# Fitting an antibody to the loops and helices of a MIP18 family-like protein

A surface that mixes greasy side chains with a carboxylate and exposed backbone poses a problem: a binder must bury the nonpolar parts while giving polar groups partners to replace the water they lose. An antibody Fv faced such a site on the MIP18 family-like domain-containing protein from Thermoprotei. All structures and outcomes here were predicted by a model and, though plausible, remain unverified by experiment.

Target sequence: MDGKEKEELKKKIIAVLETIADPEIGIDVYNLGMIYGIDIIDEKHVKIKMTLTTPFCPLANMLPMMVVDELKRKLGIEADIEIVMEPPWTPLMMTEKGRRIFKERYGYDIVEEYKKAQQG

Starting antibody: VH: EVQLVESGAEVKKPGSSVKVSCKASGDSFKISAISWVRQAPGQGLEWMGGILVFQGKTNYAQKFQGRVTITADESTSTAYMELSSLRSEDTAVYYCARLPPPFLVPKNGSDVKEVWGQGTTVTVSS VL: QSALTQPASVSGSLGQSVTISCTGSSSIIIDGSYVSWYQQHPGKAPNLMIYDTDRPSGVSNRFSGSKSGNTASLTISGLQAEDEADYYCSSWFSSTTQVFGGGTKLTVL

A model of the two together, with the target as the first chain:
Amino acid sequence: MDGKEKEELKKKIIAVLETIADPEIGIDVYNLGMIYGIDIIDEKHVKIKMTLTTPFCPLANMLPMMVVDELKRKLGIEADIEIVMEPPWTPLMMTEKGRRIFKERYGYDIVEEYKKAQQG
Amino acid sequence: EVQLVESGAEVKKPGSSVKVSCKASGDSFKISAISWVRQAPGQGLEWMGGILVFQGKTNYAQKFQGRVTITADESTSTAYMELSSLRSEDTAVYYCARLPPPFLVPKNGSDVKEVWGQGTTVTVSS
Amino acid sequence: QSALTQPASVSGSLGQSVTISCTGSSSIIIDGSYVSWYQQHPGKAPNLMIYDTDRPSGVSNRFSGSKSGNTASLTISGLQAEDEADYYCSSWFSSTTQVFGGGTKLTVL
Repeated sequence: MDGKEKEELKKKIIAVLETIADPEIGIDVYNLGMIYGIDIIDEKHVKIKMTLTTPFCPLANMLPMMVVDELKRKLGIEADIEIVMEPPWTPLMMTEKGRRIFKERYGYDIVEEYKKAQQG
Repeated sequence: EVQLVESGAEVKKPGSSVKVSCKASGDSFKISAISWVRQAPGQGLEWMGGILVFQGKTNYAQKFQGRVTITADESTSTAYMELSSLRSEDTAVYYCARLPPPFLVPKNGSDVKEVWGQGTTVTVSS
Repeated sequence: QSALTQPASVSGSLGQSVTISCTGSSSIIIDGSYVSWYQQHPGKAPNLMIYDTDRPSGVSNRFSGSKSGNTASLTISGLQAEDEADYYCSSWFSSTTQVFGGGTKLTVL
């Protein structure tokens, strides 16, 4: 695949990721900043590094399966998911879009609440 | 300076219900996870369930599924635990506890501020 | 039964160290679950002593927590009479889902 084809496929992958909500926060995994990397191997095979907002045992098994299933269903892609815990996820990793969605849905700014919690 | 104040002790008949309140002070109630933990006389701590307040997500221990309902009212900063179909075995002290969700715990030298209510004694007898 | 196993009791002499174990079913601790340690004196609410492996401010540095494999450990050094209490480990499966160990009675000799 050339670089232009990879970029177009990556946009499609991101669009699918934007439909998969984190069960703890309820915002999509891409705009939460949970996706640490997307490596396109070929038209049907990708590797994705992703983290968890909370590294609990049941979530560690369920969320990667949801990503694999949706990429296969919507794009015909076989995804190999690597869960990475370093660096640990924080709300500062959210995209500006994710931060706005959170504020519109829940009525407060999660980044500001995180900063307050760090101060004590 | 965050505190949790629980409602007063209750004496109940078997088959009835009890609803314990847990009022939080401070500004952080909506970003809290509230847990309910009970302790029967001479026994250990038993988790009953919890709520992630801002999302309204609840989880219950399997033992209490179908008998316990946990709710939160952001306008009054109060969480509630209701336990139905009471039995003598439900005699216990019922605690609420508040902690920030793990995704809000401060990084590097983090100081977790977990707060417990004083406990509510519920006695179930005929 | 509890998914977290603690010894029913442990004992130690004044000034010594004691370690209380907390063993999960397969993978509970290994899969990145947070483990908390609580101290409870009779008639009182539990008090958080260790969050995962971190010590909250205000907790004596005589208390430390560690994890290895499926086992978390609470170590209390320089035992004092007031350390005589019940100790519980707890593990989290989500922000709202938790389990407690059966508890360990610490006796200071």

Antibody residues are marked HC (heavy chain) or LC (light chain), and unmarked residues belong to the target. Numbering is sequential along each chain and follows no antibody scheme.

At the start, the heavy chain lay against target helix residues including Phe102, Tyr106 and Ile110. Both chains reached the loops carrying Glu24 and Phe56. Each mutant was made from, and compared with, the best design so far, called the parent.

## LC S33E + LC S95H

For this mutant, predicted affinity declined sharply. LC Ser33 had only grazed Pro55, but LC Ser95, in CDR-L3, had hydrogen-bonded to Glu24 through both backbone and side chain. The mutant could not be placed reliably on the target. Losing a hydroxyl suited to a carboxylate was a plausible cause, although the new glutamate may also have contributed.

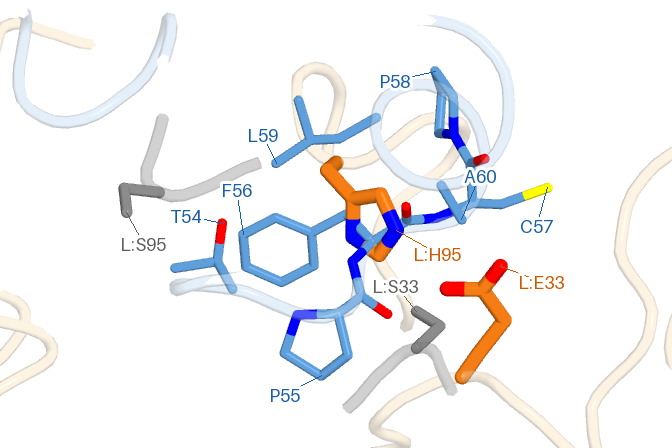
LC S33E + LC S95H overlaid on the parent's pose near Thr54, Pro55 and Phe56, with old side chains gray, new ones orange and target residues blue. Only one of the repeated predictions is pictured each time, with dashes for its possible hydrogen bonds; the text goes by what most predictions agree on, which may be fewer bonds.

## HC F54L + HC P102I

With these mutations, the antibody was expected to bind far less tightly. HC Phe54 had nestled among Phe102, Tyr106 and Tyr108, while HC Pro102 had rested on Thr54 and Phe56. No dependable complex emerged. Leucine lacks a flat ring to lay against aromatic neighbours, and isoleucine removes proline's backbone restraint, but the two effects could not be separated.

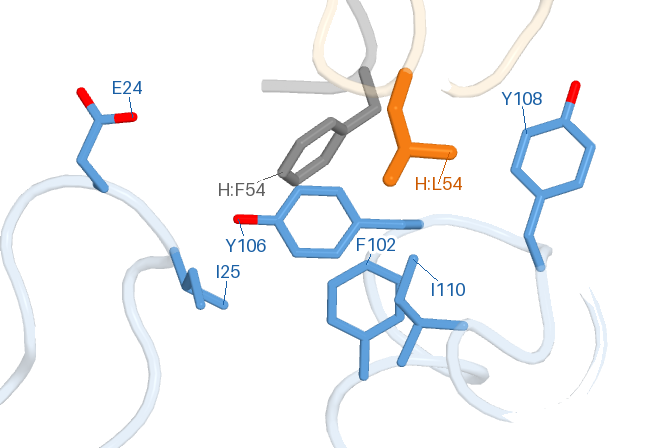
HC F54L beside the target's Phe102, Tyr106 and Tyr108.

## LC S95N

Per the model, binding after LC S95N moved steeply downward from the parent. Serine had been hydrogen-bonded to Glu24, and its replacement alone left the binding mode uncertain. Asparagine can also donate hydrogen bonds, but from farther out and at different angles, which suggested that the hydroxyl's placement mattered more than polarity in general.

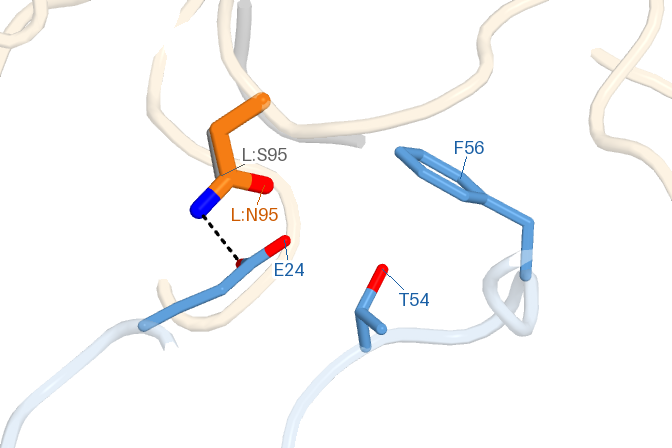
LC S95N with the target's Glu24, Thr54 and Phe56.

## HC Q55F + LC S33Y

For this pair, computed affinity fell a long way. HC Gln55 had lightly touched Tyr106 and the loop from Pro23 to Gly26, and LC Ser33 had brushed Pro55. The model gave no trustworthy arrangement afterward. A light contact need not mean spare room, and either new ring may have crowded the target.

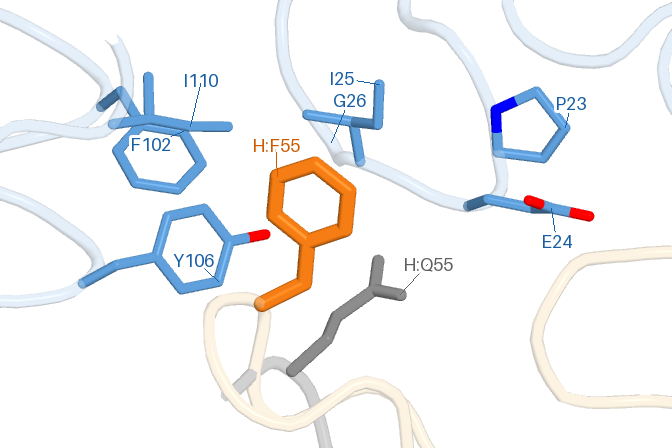
HC Q55F beside Tyr106 and the target loop from Pro23 to Gly26.

## LC F93I

With LC F93I, the antibody was expected to bind less tightly. The phenylalanine had lain against Pro58, whereas isoleucine merely skimmed Phe56. Aromatic faces pair well with proline rings, and that loss apparently outweighed a new hydrogen bond from HC Gln55 to the Glu24 backbone. The starting design remained the parent.

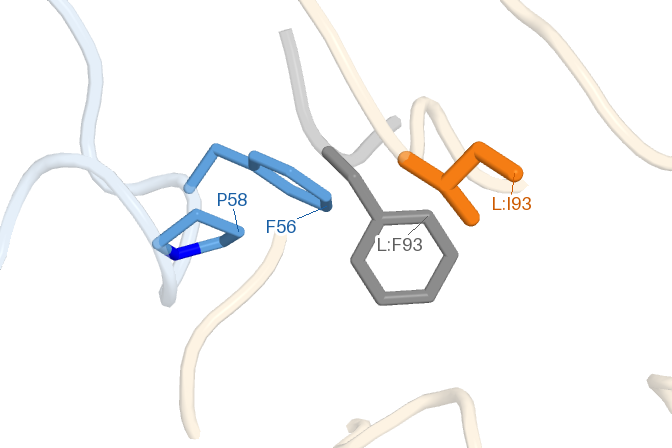
LC F93I with the target's Phe56 and Pro58.

## HC D111N

Modelled binding after HC D111N moved upward. The aspartate, in CDR-H3, had made no lasting contact, but asparagine hydrogen-bonded to the Gln118 backbone and rested against Gly120 at the end of the target chain. Although similar in size, an amide can donate to a backbone carbonyl where a carboxylate cannot, and it is easier to strip of water. Either property could explain the gain. This mutant became the parent.

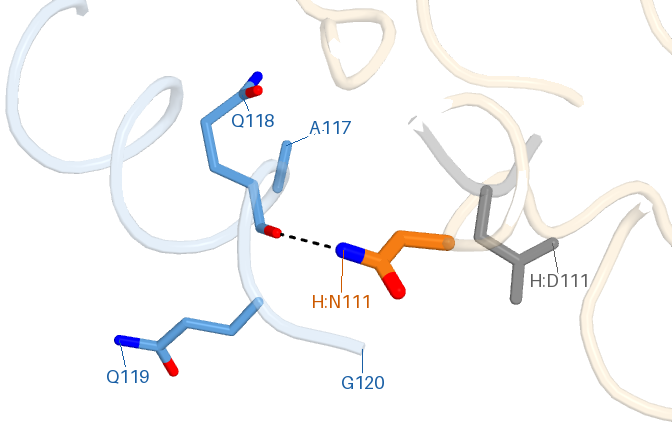
HC D111N beside target residues Ala117 to Gly120.

## HC L104F

For the HC L104F mutant, predicted affinity dropped severely. Leucine had fitted against Glu113 and Tyr114 on a target helix, while phenylalanine yielded no credible docking. Both are hydrophobic, so shape was the likelier problem: a broad, rigid ring may not have suited the surface that a branched chain had followed.

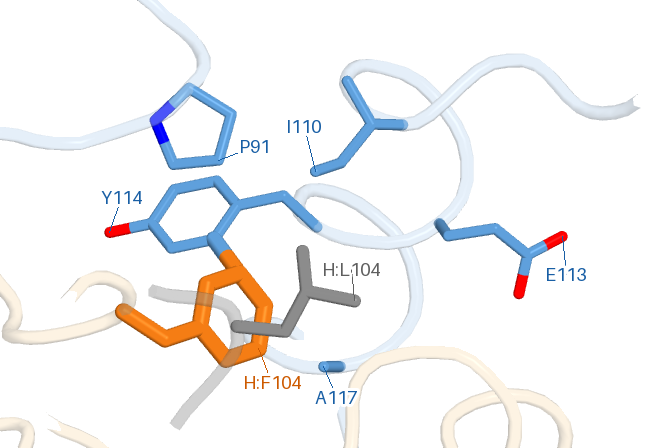
HC L104F among the target's Ile110, Glu113 and Tyr114.

## HC L52I

With HC L52I, weaker binding was expected. Leucine's faint contact with Glu24 disappeared, and HC Pro102 lost its packing against Thr54, although HC Leu104 picked up Ile110. Isoleucine branches closer to the backbone, and that small difference seemed to alter the fit even in another CDR.

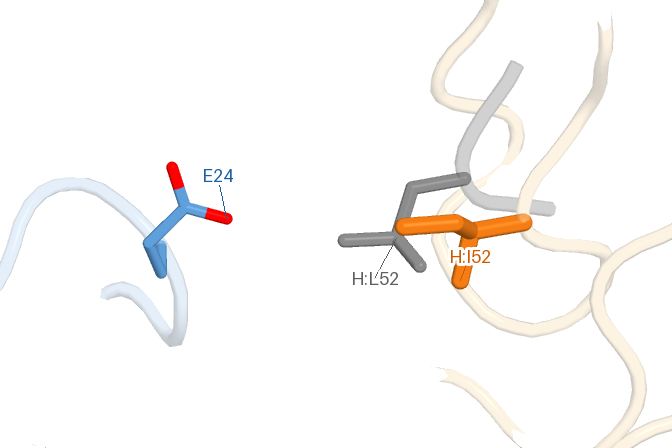
HC L52I next to the target's Glu24.

## HC L52A

Per the model, binding after HC L52A moved far below the parent's. Leucine had only just reached Glu24, yet trimming it to a methyl group left no well-defined complex. So faint a contact hardly explained the loss. Together with the isoleucine result, it suggested that leucine helped support the surrounding antibody loops.

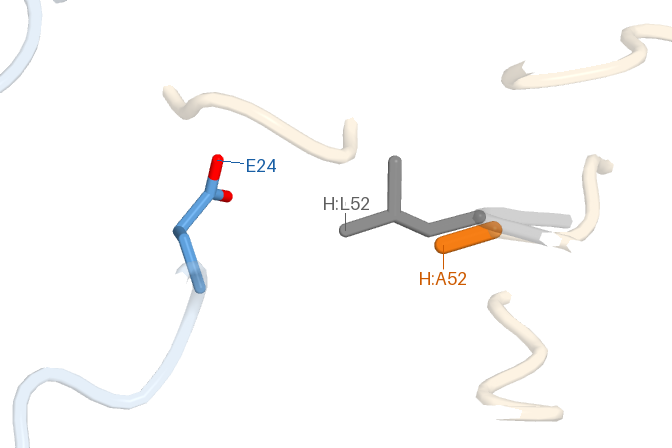
HC L52A overlaid on the parent's pose near Glu24.

## HC F103Q

For HC F103Q, computed affinity declined drastically. The phenylalanine had sat among Ile25, Trp89 and Ile110, a hydrophobic patch assembled from distant parts of the target sequence. The mutant had no reliable placement. Glutamine probably covered that patch poorly and offered an amide with few hydrogen-bonding partners there.

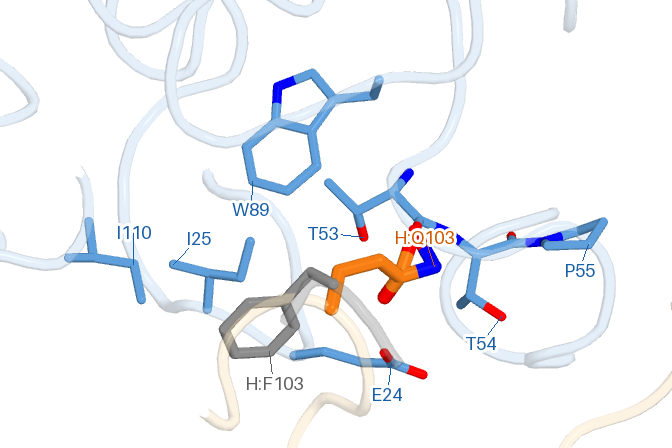
HC F103Q with the target's Ile25, Trp89 and Ile110.

## HC L104Y + LC S27K

With this pair, the antibody was expected to bind much more weakly. HC Leu104 had leaned on Glu113 and Tyr114, LC Ser27 had lacked a stable contact, and the mutant's orientation was unresolved. The earlier phenylalanine result cast suspicion on the tyrosine ring, though the lysine was never tested alone. The parent still carried only HC D111N.

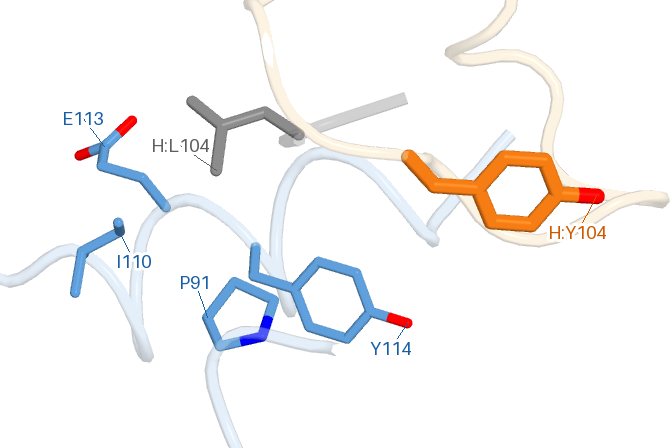
HC L104Y overlaid on the parent's pose near Pro91, Ile110, Glu113 and Tyr114.

## HC P102L

Relative to the parent, modelled binding after HC P102L rose. Proline had contacted Thr54 and Phe56, and leucine kept only Thr54, so the contacts did not account for the improvement. Releasing proline's restraint may have let CDR-H3 settle better. Isoleucine would have released it too, but differed in shape and had come with HC F54L. HC P102L was carried forward.

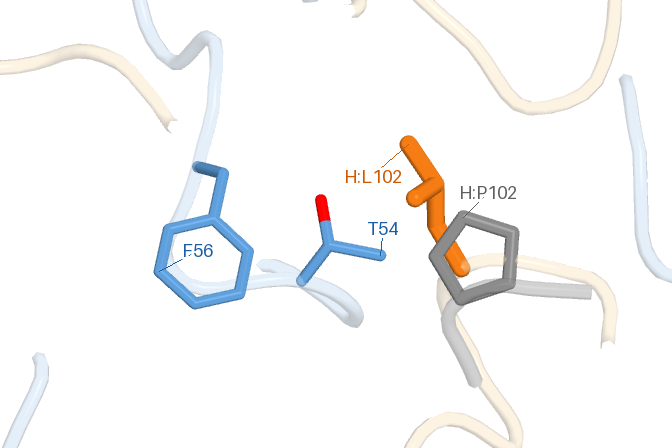
HC P102L beside the target's Thr54 and Phe56.

## HC K57L + LC W92Q

For this double mutant, predicted affinity improved. In the starting design, HC Lys57 had formed a salt bridge with Glu24 and LC Trp92 had met Phe56. In the current parent, however, the lysine only grazed Pro23 and the tryptophan had no consistent partner.

HC Leu57 packed against Glu24, LC Gln92 made no steady contact, and HC Asn111 regained its packing on Gly120. Glutamate has a nonpolar stem that leucine can cover, which may have helped, but neither mutation could be credited alone. Both entered the parent.

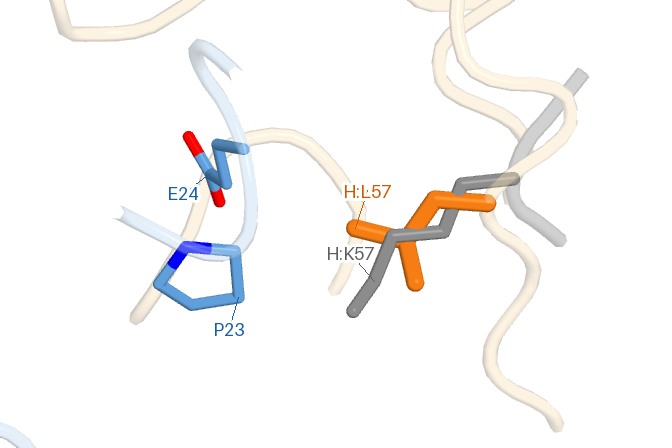
HC K57L with the target's Pro23 and Glu24.

## HC K30I

With HC K30I, the antibody was expected to bind about as tightly as before. Lysine had hydrogen-bonded to the Tyr106 backbone and lain along Tyr106 and Tyr108. Isoleucine retained only Tyr108, while HC Ile31 traded Phe102 for Tyr108. Nonpolar cover on that ring perhaps offset the lost bond. The mutation was not kept.

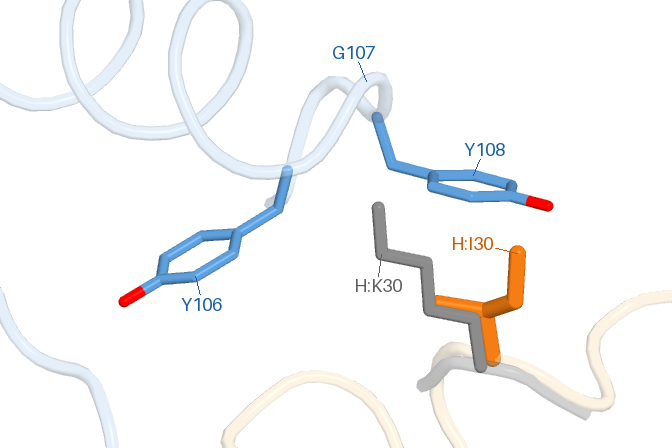
HC K30I beside the target's Tyr106, Gly107 and Tyr108.

## LC S95R

Per the model, binding after LC S95R moved downward. Arginine preserved serine's backbone hydrogen bond to Glu24 and replaced the hydroxyl's bond with a salt bridge. It also packed against Glu24 and Thr54 and hydrogen-bonded to Thr53.

However, the antibody shifted on the target. HC Gln55 lost its packing and hydrogen bond at Glu24, and HC Ile31 moved from Phe102 to Tyr108, while HC Lys30 gained Glu113 and HC Phe103 gained Pro91. The attractive local contacts apparently came at the cost of the wider fit, and serine stayed.

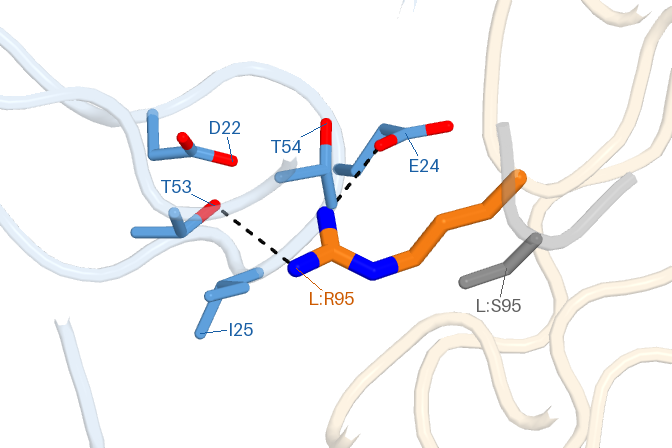
LC S95R among the target's Glu24, Thr53 and Thr54.

## LC G32L

For LC G32L, predicted affinity held roughly steady. Glycine had brushed Phe56, and leucine skimmed the stretch from Pro55 to Pro58 without settling against it. The added side chain probably buried too little surface to matter, and the parent was unchanged.

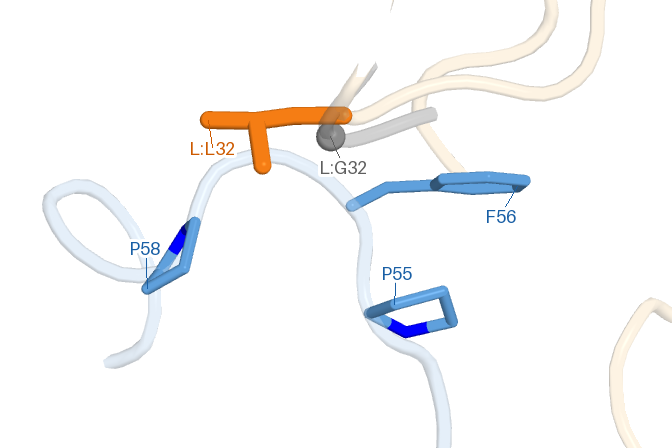
LC G32L near the target's Pro55, Phe56 and Pro58.

## HC Q55R + LC I29N

With these mutations, binding was expected to stay much the same. HC Gln55 had hydrogen-bonded to Tyr106 and to the backbone of Glu24 and Ile25. Arginine bonded instead to the backbone of Pro23 and Glu24 and kept the packing against Glu24 and Tyr106. LC position 29 had no persistent contact in either form. One long hydrogen-bond donor seemed able to stand in for another, but neither mutation was adopted.

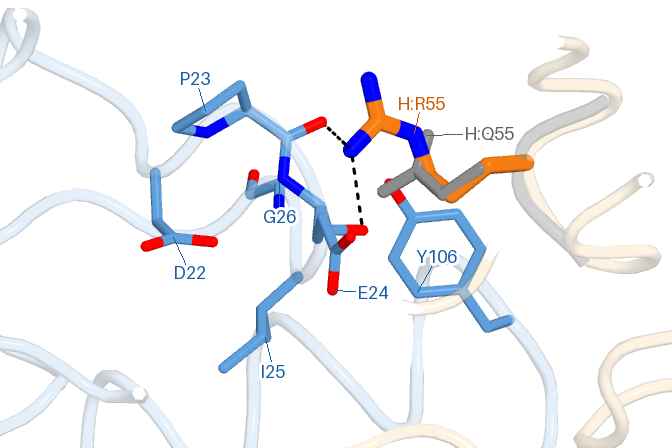
HC Q55R beside the target's Pro23, Glu24, Ile25 and Tyr106.

## HC K57L + HC P102L + HC D111N + LC W92Q

This combination was the best of the series. It was predicted to bind far better than the starting antibody, and its interface was modelled with confidence.

Final antibody: VH: EVQLVESGAEVKKPGSSVKVSCKASGDSFKISAISWVRQAPGQGLEWMGGILVFQGLTNYAQKFQGRVTITADESTSTAYMELSSLRSEDTAVYYCARLPPLFLVPKNGSNVKEVWGQGTTVTVSS VL: QSALTQPASVSGSLGQSVTISCTGSSSIIIDGSYVSWYQQHPGKAPNLMIYDTDRPSGVSNRFSGSKSGNTASLTISGLQAEDEADYYCSSQFSSTTQVFGGGTKLTVL

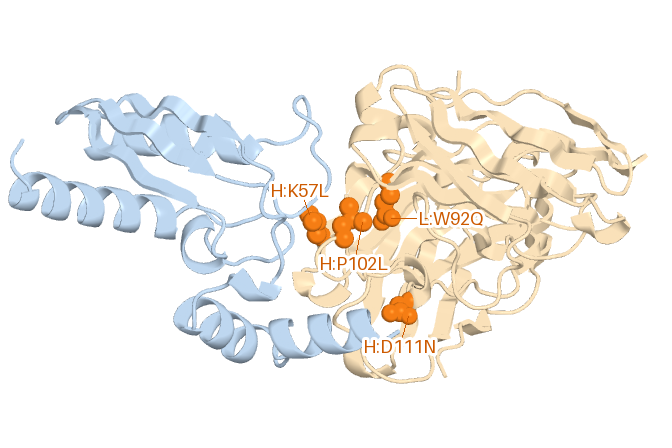
The whole final complex, with the target pale blue, the antibody pale orange and the side chains that differ from the start as orange spheres.

## What the target asked of a binder

The predictions favored a hydrophobic centre with closely matched shapes. HC Phe103 supplied a ring for Ile25, Trp89 and Ile110, and HC Leu104 a branched aliphatic chain for Glu113 and Tyr114. HC Phe54 met Phe102 and Tyr106, although its contribution was never isolated. Around them, leucine was preferred at HC 52 and HC 102, and phenylalanine over isoleucine at LC 93.

At the polar edges, the model favored well-placed neutral groups: serine at LC 95 for Glu24, and asparagine at HC 111 for the Gln118 backbone. A long donor at HC 55, glutamine or apparently arginine, suited the backbone around Glu24. Leucine at HC 57 and glutamine at LC 92 were favored as a pair.

The predictions argued against aromatic rings at HC 104, a polar replacement at HC 103, a shortened or rebranched side chain at HC 52, and giving up LC Ser95, even in exchange for a salt bridge.